Side-chain changes in a nanobody designed against a YheU family protein

The target, a YheU family protein from Gammaproteobacteria: MIIPYEQLHPDTLNALIEEFVSRDGTDYGTNEISLAAKVEQVRCKLAAGEAVILFSESKGLCNIVHKDML

The starting nanobody: QVQLVESVGGLVQPGDSLRLSCAASGPNFHEYNFAWFRQVPGKEREFVSHIDRLSLEDYADSVEGRFTISRDSAKRTVYLQMNTLAPEDTAAYYCAARRPTYLSFAEAEHYSSWGQGTLVTVSS

Structure prediction before any mutation:
Amino acid sequence: MIIPYEQLHPDTLNALIEEFVSRDGTDYGTNEISLAAKVEQVRCKLAAGEAVILFSESKGLCNIVHKDML
Amino acid sequence: QVQLVESVGGLVQPGDSLRLSCAASGPNFHEYNFAWFRQVPGKEREFVSHIDRLSLEDYADSVEGRFTISRDSAKRTVYLQMNTLAPEDTAAYYCAARRPTYLSFAEAEHYSSWGQGTLVTVSS
């Protein structure tokens, strides 16, 4: 199920994006600016419609995917 | 499980450009993160570039601004555009793939799928 990113509470959206960035693997040891930059890049992709949020009822989890998966 | 095959590399002059491709076969191309590593004989594999499932790009400092990684879902292919090549870029180049994980993308040991490697030689 596609969830419009605008309908998520800002804190929920931020947590989802941070989890996505962390799960893709990072070289963020001591570089917090790199994490913030990645978060902003994902926000931009969501705003541009290049990425969407999918909710899995079976797993109870949201995931961020590229629009080409649709 | 994804299988990776790099394009043929080449012998080039300093300042030249070369584009490598890595054909990825197997299911679920869109679920993989991809990386390029390179290796000079006698040294460990060195991180070059990484691209995630949303096409977010990361580069080693030594190549940032000169190299560009990209992915094409329709062709199931990953590319490395290498511009302004210098003799120090001479190496065997490897593409690698992994599923999402919290482990650093810059460590070769965190990848389980690898291409056979392709030699790029930049004359001195």

The site included a helical stretch of the target from E19 to D24, the following loop from G25 to D27, a helical face bearing K38, Q41, V42 and K45, and strand residues A51, I64, V65 and H66. The nanobody's CDR2 lay against F20, the helical face and the strands, CDR3 followed the stretch from E19 to D27, and CDR1 reached D24 and M69. Residues are numbered sequentially along each chain, not by an antibody convention. Every structure and outcome here came from a computational prediction of the interface, with no laboratory measurement behind it. Each step made one or more swaps in the running best and was compared with it.

Step 1. The swap E107->D in CDR3 left predicted affinity about the same. The glutamate had no stable contact with the target, and the shorter aspartate only grazed target Y28. Keeping the charge at such a peripheral position apparently changed little, and the swap was not kept.

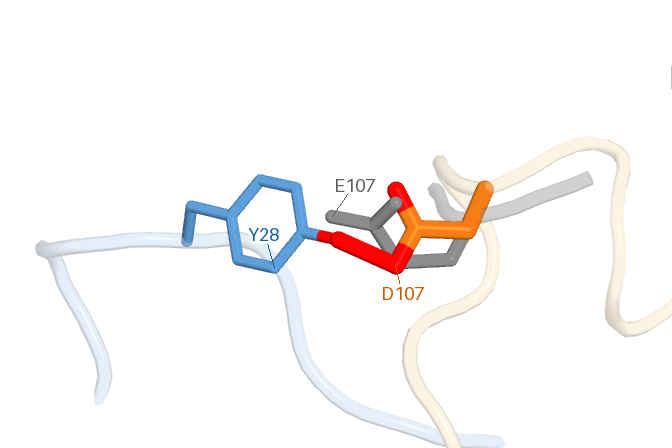
E107->D near target Y28, with the old side chain in gray, the new one in orange and target residues in blue. Dashes in these pictures mark polar contacts in a single prediction; only those that persist from model to model count as bonds in the text.

Step 2. With H30->N, L103->K and F105->L together, the nanobody was predicted to bind worse. Its H30 had rested against target M69, L103 had brushed G25 and T26, and F105 had covered G25 through D27. The variant could not be placed reliably on the target. Losing the rings at 30 and 105 may have reduced packing, but no single swap could be blamed, and all were discarded.

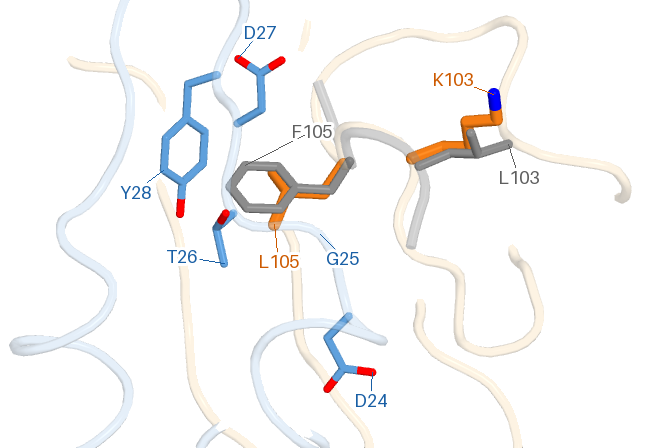
F105->L and L103->K beside target residues D24 through Y28.

Step 3. L56->H in CDR2 gave much lower predicted affinity and was rejected. Leucine had lain against target Q41 and K45, whose side chains offer hydrocarbon stems beneath their polar tips. A rigid, polar ring may have suited that surface poorly, although the histidine variant gave no dependable structure in which to check.

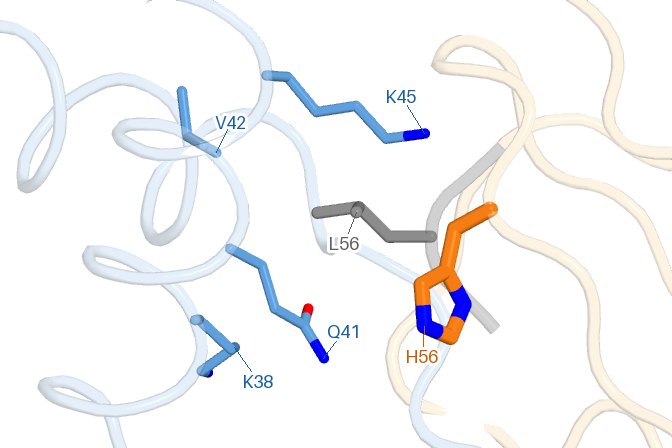
L56->H beside target K38, Q41, V42 and K45.

Step 4. After Y102->R in CDR3, predicted affinity was lower. Tyrosine had hydrogen bonded to target E19 and leaned on S22 and R23, whereas arginine kept only the R23 contact. Elsewhere, the nanobody lost packing between its D52 and target D24 and between its P100 and target R23, along with the backbone hydrogen bond from its L54 to target K45. A positive side chain beside R23 was probably a poor substitute for the ring, and tyrosine stayed.

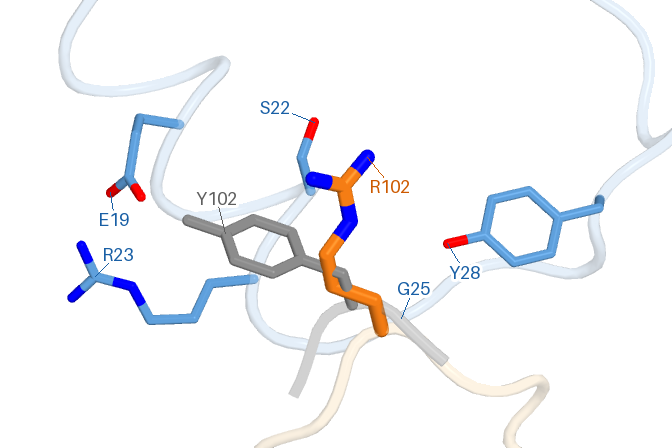
Y102->R near target E19, S22 and R23.

Step 5. The variant carrying L54->W in CDR2 was predicted to bind far worse. Leucine had occupied a largely hydrophobic pocket formed by target F20, V42, A51, I64, V65 and H66. With tryptophan, no trustworthy arrangement of the complex emerged. Its double ring was probably too large for the pocket, and the swap was dropped.

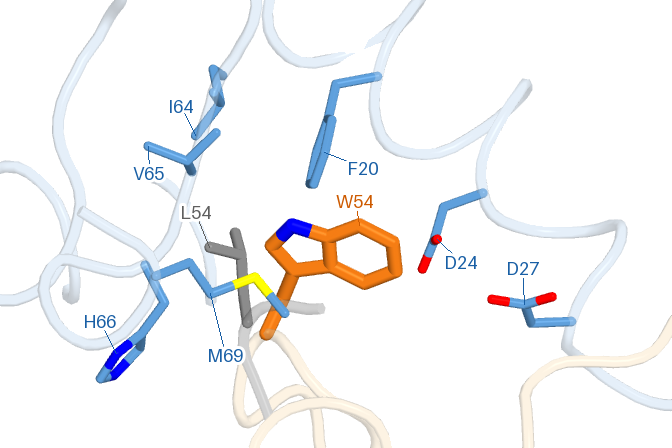
L54->W with target residues including F20, I64, V65 and H66.

Step 6. S104->P in CDR3 made no appreciable difference to predicted affinity. Serine had lightly touched target T26 and D27, and proline touched T26 and Y28 just as lightly. The nanobody's loop apparently tolerated a more constrained backbone here without profiting from it, so serine remained.

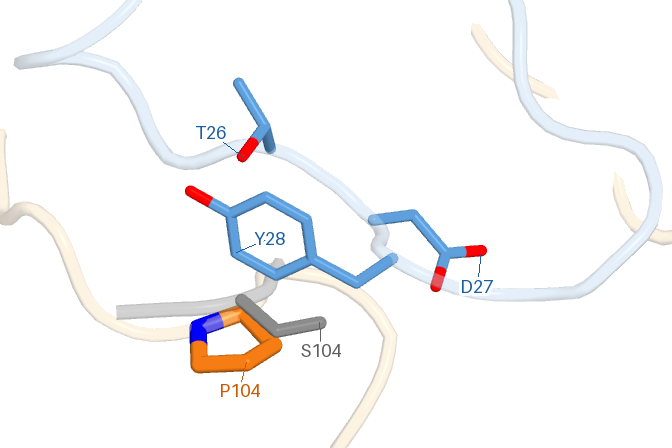
S104->P beside target T26, D27 and Y28.

Step 7. S55->F in CDR2 raised predicted affinity. Serine had made no lasting contact, but phenylalanine reached target H66, and the nanobody's framework residue S73 came to rest against target D68. The larger, aromatic side chain plausibly extended the packed surface at the pocket's rim. This variant became the running best.

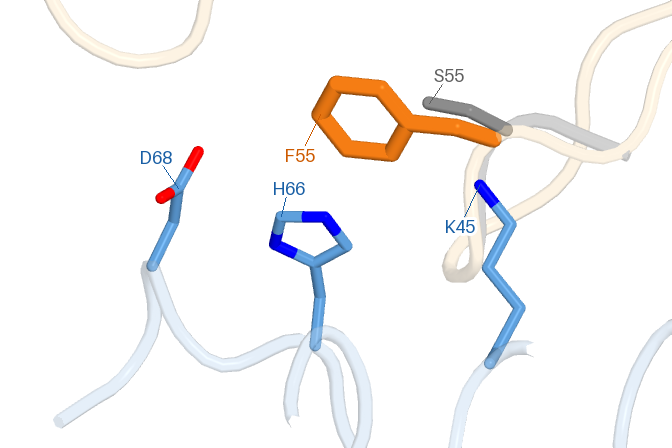
S55->F near target K45, H66 and D68.

Step 8. With L103->R in CDR3, the nanobody was predicted to bind far worse. Leucine had skimmed target G25, and arginine skimmed D24 and G25 without forming a salt bridge. The backbone hydrogen bond between the nanobody's L54 and target K45 also disappeared. These small changes did not readily explain so large a loss. The running best was unchanged.

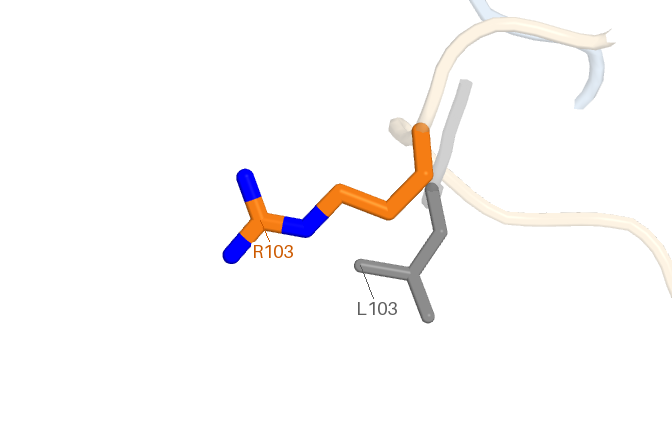
L103->R, with no target residue close enough to be drawn.

Step 9. Predicted affinity was higher after L54->I. Isoleucine retained the pocket contacts with target F20, V42, A51, I64, V65 and H66, and lay against K45 in place of the earlier backbone hydrogen bond. The nanobody's D52 also gained packing with target F20, as did its Y102 with target E19. Isoleucine matches leucine in size but branches nearer the backbone, a shape that may have seated the nanobody more snugly. The swap joined F55 in the running best.

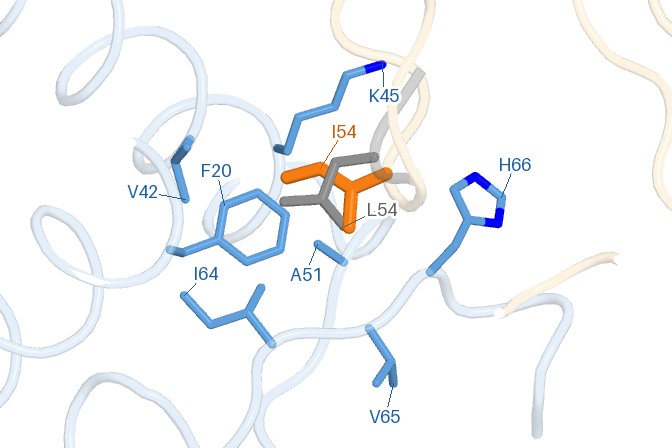
L54->I among target F20, V42, K45, A51, I64, V65 and H66.

Step 10. S112->D in CDR3 left the design predicted to bind about as well as before. Neither residue made a persistent contact with the target. The nanobody's R53 no longer sat close to the like-charged target R23, but this brought no evident benefit, and the swap was not adopted.

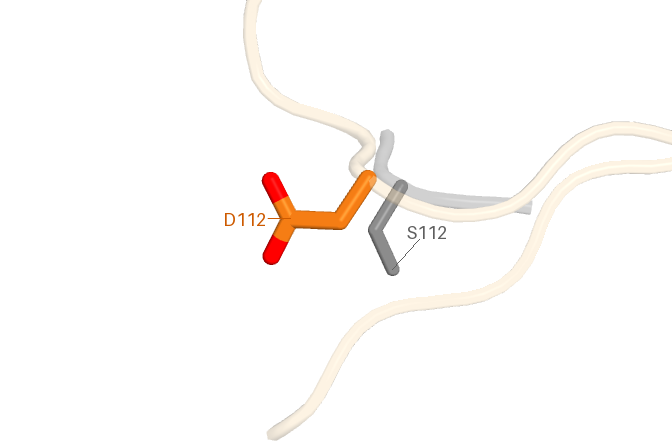
S112->D, with no target residue near enough to appear.

Step 11. The combination R53->G, I54->E and R98->K was predicted to bind far worse. The nanobody's R53 had lain against target F20, I54 had filled the pocket, and R98 had hydrogen bonded to the backbone of target D24. The variant's position on the target was uncertain. Burying a charge in a hydrophobic pocket is usually costly, which made E54 a suspect, but its effect could not be separated from the others. None was kept.

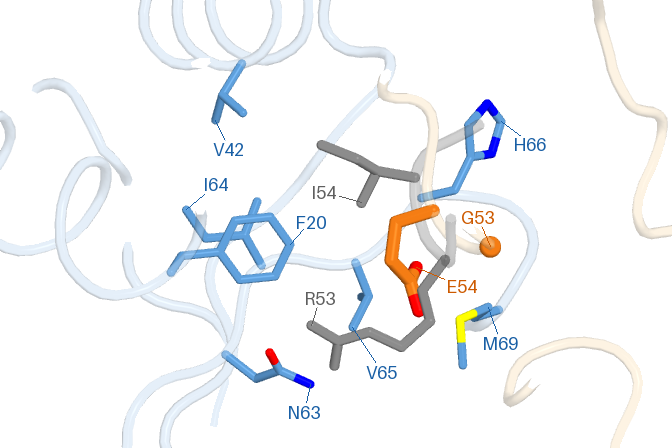
I54->E and R53->G with target residues including F20, V42, I64 and H66.

Step 12. The CDR3 swaps T101->D, L103->R and E107->D together gave higher predicted affinity. T101 had made backbone-to-backbone hydrogen bonds with target R23 and G25. D101 kept the one to R23, and neighboring Y102 gained its own to the same residue. R103 only grazed target D24 through T26, D107 had no stable contact, and I54 lost touch with target H66. Better backbone pairing may have helped, but no single swap could be credited. Since R103 had been unfavorable in step 8, its effect appeared to depend on the surrounding sequence. All three entered the running best.

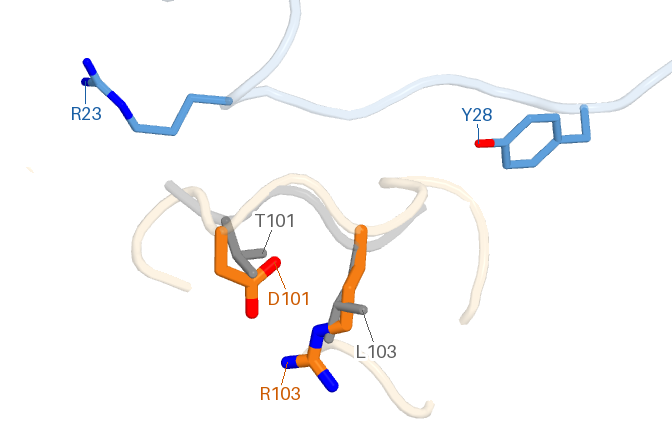
T101->D and L103->R near target R23 and Y28.

Step 13. Predicted affinity was essentially unchanged by S104->T. Where serine had only brushed target T26 and D27, threonine hydrogen bonded to the backbone of T26. A bond at the edge of an interface may do little more than replace one with water, which would fit the indifference to proline here as well. Serine was retained.

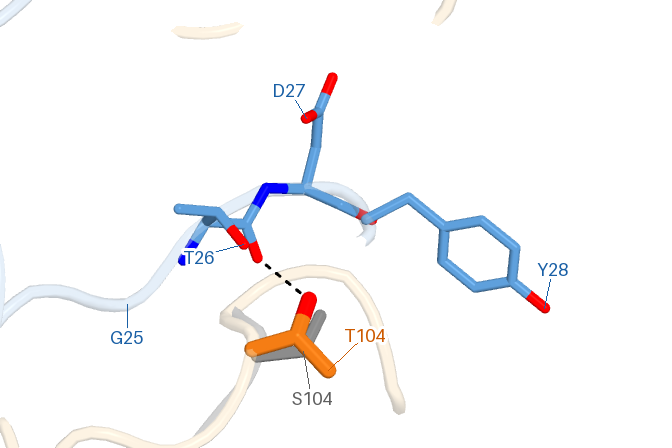
S104->T beside target G25, T26, D27 and Y28.

Step 14. The nanobody with Y102->W was predicted to bind worse. Tyrosine had fitted against target E19, S22 and R23, hydrogen bonding to E19 and to the R23 backbone. Tryptophan made only glancing contacts with S22, R23, G25 and T26, although the nanobody's D101 gained a backbone bond to target G25. Aromatic character alone was apparently not enough without tyrosine's shape and hydroxyl, and the swap was rejected.

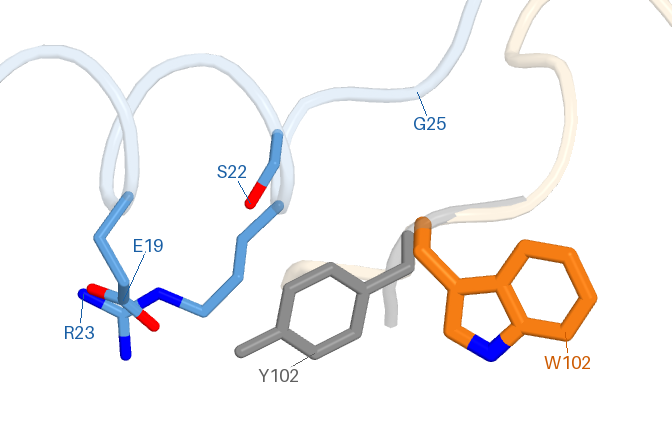
Y102->W near target E19, S22, R23 and G25.

Step 15. I54->R lowered predicted affinity sharply. Arginine gave up the pocket contacts other than F20, instead forming a salt bridge with target D24 and a hydrogen bond to the R23 backbone. The whole nanobody shifted: its F55 met target D68 and M69, while its N33 lost the hydrogen bond to target D24. The new polar contacts apparently could not make up for a vacated hydrophobic pocket, so isoleucine stayed.

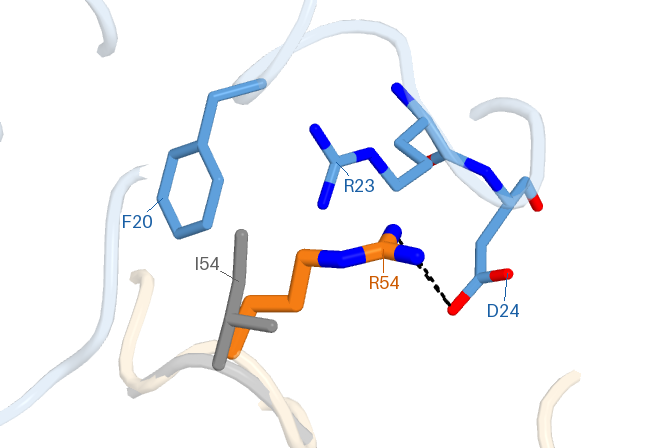
I54->R near target F20, R23 and D24, with the old binder laid onto the new pose.

Step 16. With P100->L in CDR3, predicted affinity was much lower. Both residues rested against target R23, but the nanobody's Y102 lost its hydrogen bond to target E19, and its D52 lost packing with target F20 and D24. Proline restricts the backbone, so it may have been holding the loop in a shape that supported these other contacts. It was left in place.

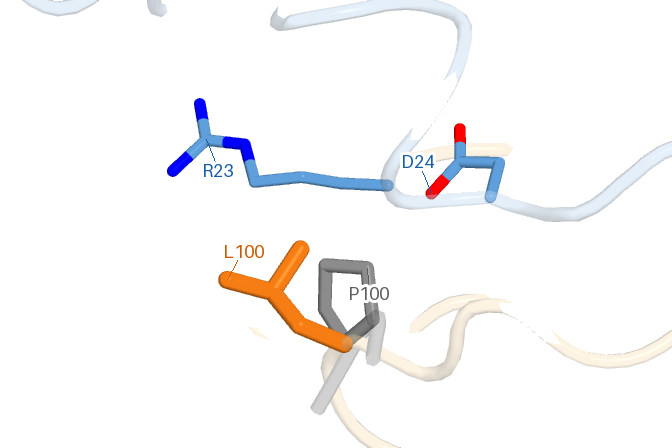
P100->L beside target R23 and D24.

Step 17. L56->M was predicted to bind about as well as the running best. Methionine lay against target K38, Q41 and V42, where leucine had met Q41 and K45. Taken with the histidine result, this suggested that the helical face accepted nonpolar, non-aromatic side chains of differing shape. The swap was not carried forward.

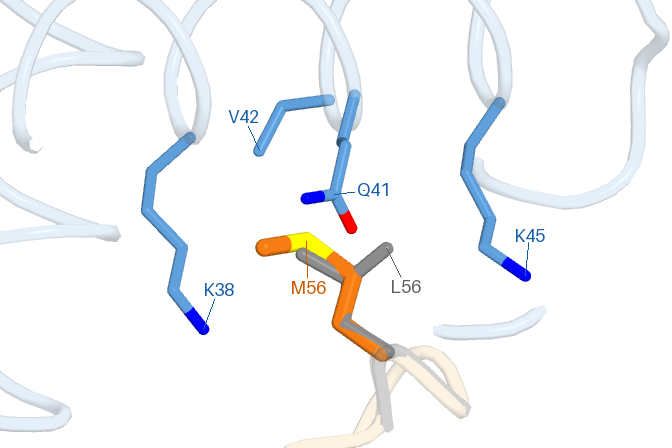
L56->M beside target K38, Q41, V42 and K45.

Step 18. A large fall in predicted affinity followed N33->T in CDR1. Asparagine had hydrogen bonded to target D24, whereas threonine scarcely reached it, and the nanobody's D52 lost contact with target F20. Threonine can also donate a hydrogen bond, but was probably too short to do so here. Asparagine was retained.

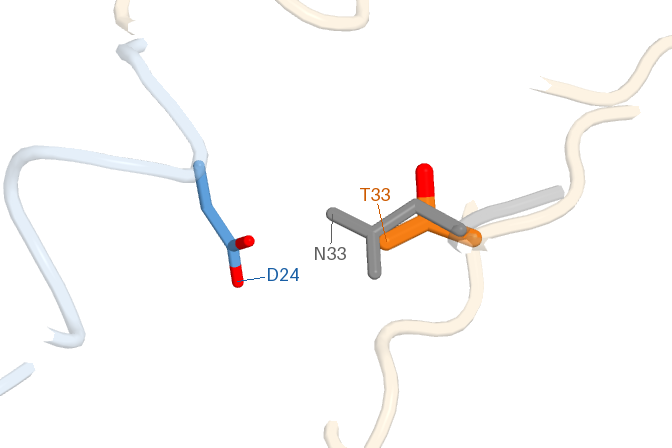
N33->T beside target D24.

Step 19. With I54->L, F55->R and Y102->R together, the nanobody was predicted to bind far worse. L54 filled the pocket and restored the backbone bond to target K45, while R55 kept the H66 contact and added a salt bridge to target D68. R102 formed a salt bridge with target E19 and a hydrogen bond to S22, but lost the backbone bond to R23 and lay near its positive charge. The new salt bridges apparently did not compensate for what was given up. Steps 4 and 9 had favored tyrosine at 102 and isoleucine at 54, but each swap's share here was unknown. All were discarded.

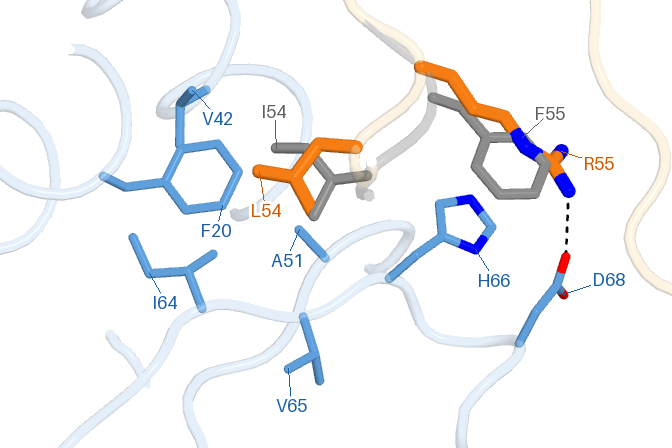
I54->L and F55->R with target residues including F20, V42, H66 and D68.

The best design overall came from step 12 and carried L54->I, S55->F, T101->D, L103->R and E107->D. It was predicted to bind far better than the starting nanobody, with a confidently modelled interface.

Its sequence: QVQLVESVGGLVQPGDSLRLSCAASGPNFHEYNFAWFRQVPGKEREFVSHIDRIFLEDYADSVEGRFTISRDSAKRTVYLQMNTLAPEDTAAYYCAARRPDYRSFADAEHYSSWGQGTLVTVSS

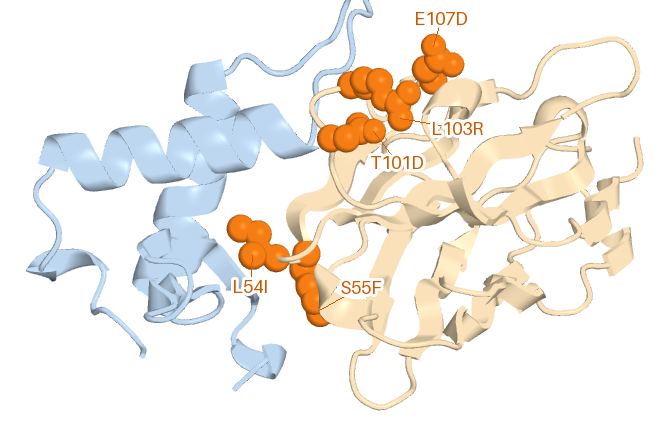
The final complex, with the target in pale blue, the binder in pale orange and the side chains that differ from the start as orange spheres.

For this target, the predictions favored a medium-sized hydrophobic side chain at nanobody position 54, with isoleucine the best of those tried, in the pocket lined by target F20, V42, A51, I64 and V65. Beside it, they favored phenylalanine at 55 against target H66, and leucine or methionine at 56 against the helix bearing Q41. Along target E19 to D24, they favored asparagine at 33 to reach D24, proline at 100, backbone hydrogen bonds from 101 and 102 to R23, and tyrosine at 102 to reach E19. The best design also retained salt bridges from its R53 and D58 to target D24 and K38, though neither was tested in isolation.

The predictions argued against bulk or charge at 54, histidine at 56, threonine at 33, leucine at 100, and arginine or tryptophan at 102. Arginine at 103 was favored only as part of a combination with D101 and D107, while the single swaps at 104, 107 and 112 made little difference. Overall, a well-filled pocket and preserved hydrogen bonds along the target's E19 to D24 stretch counted for more in predicted affinity than added salt bridges.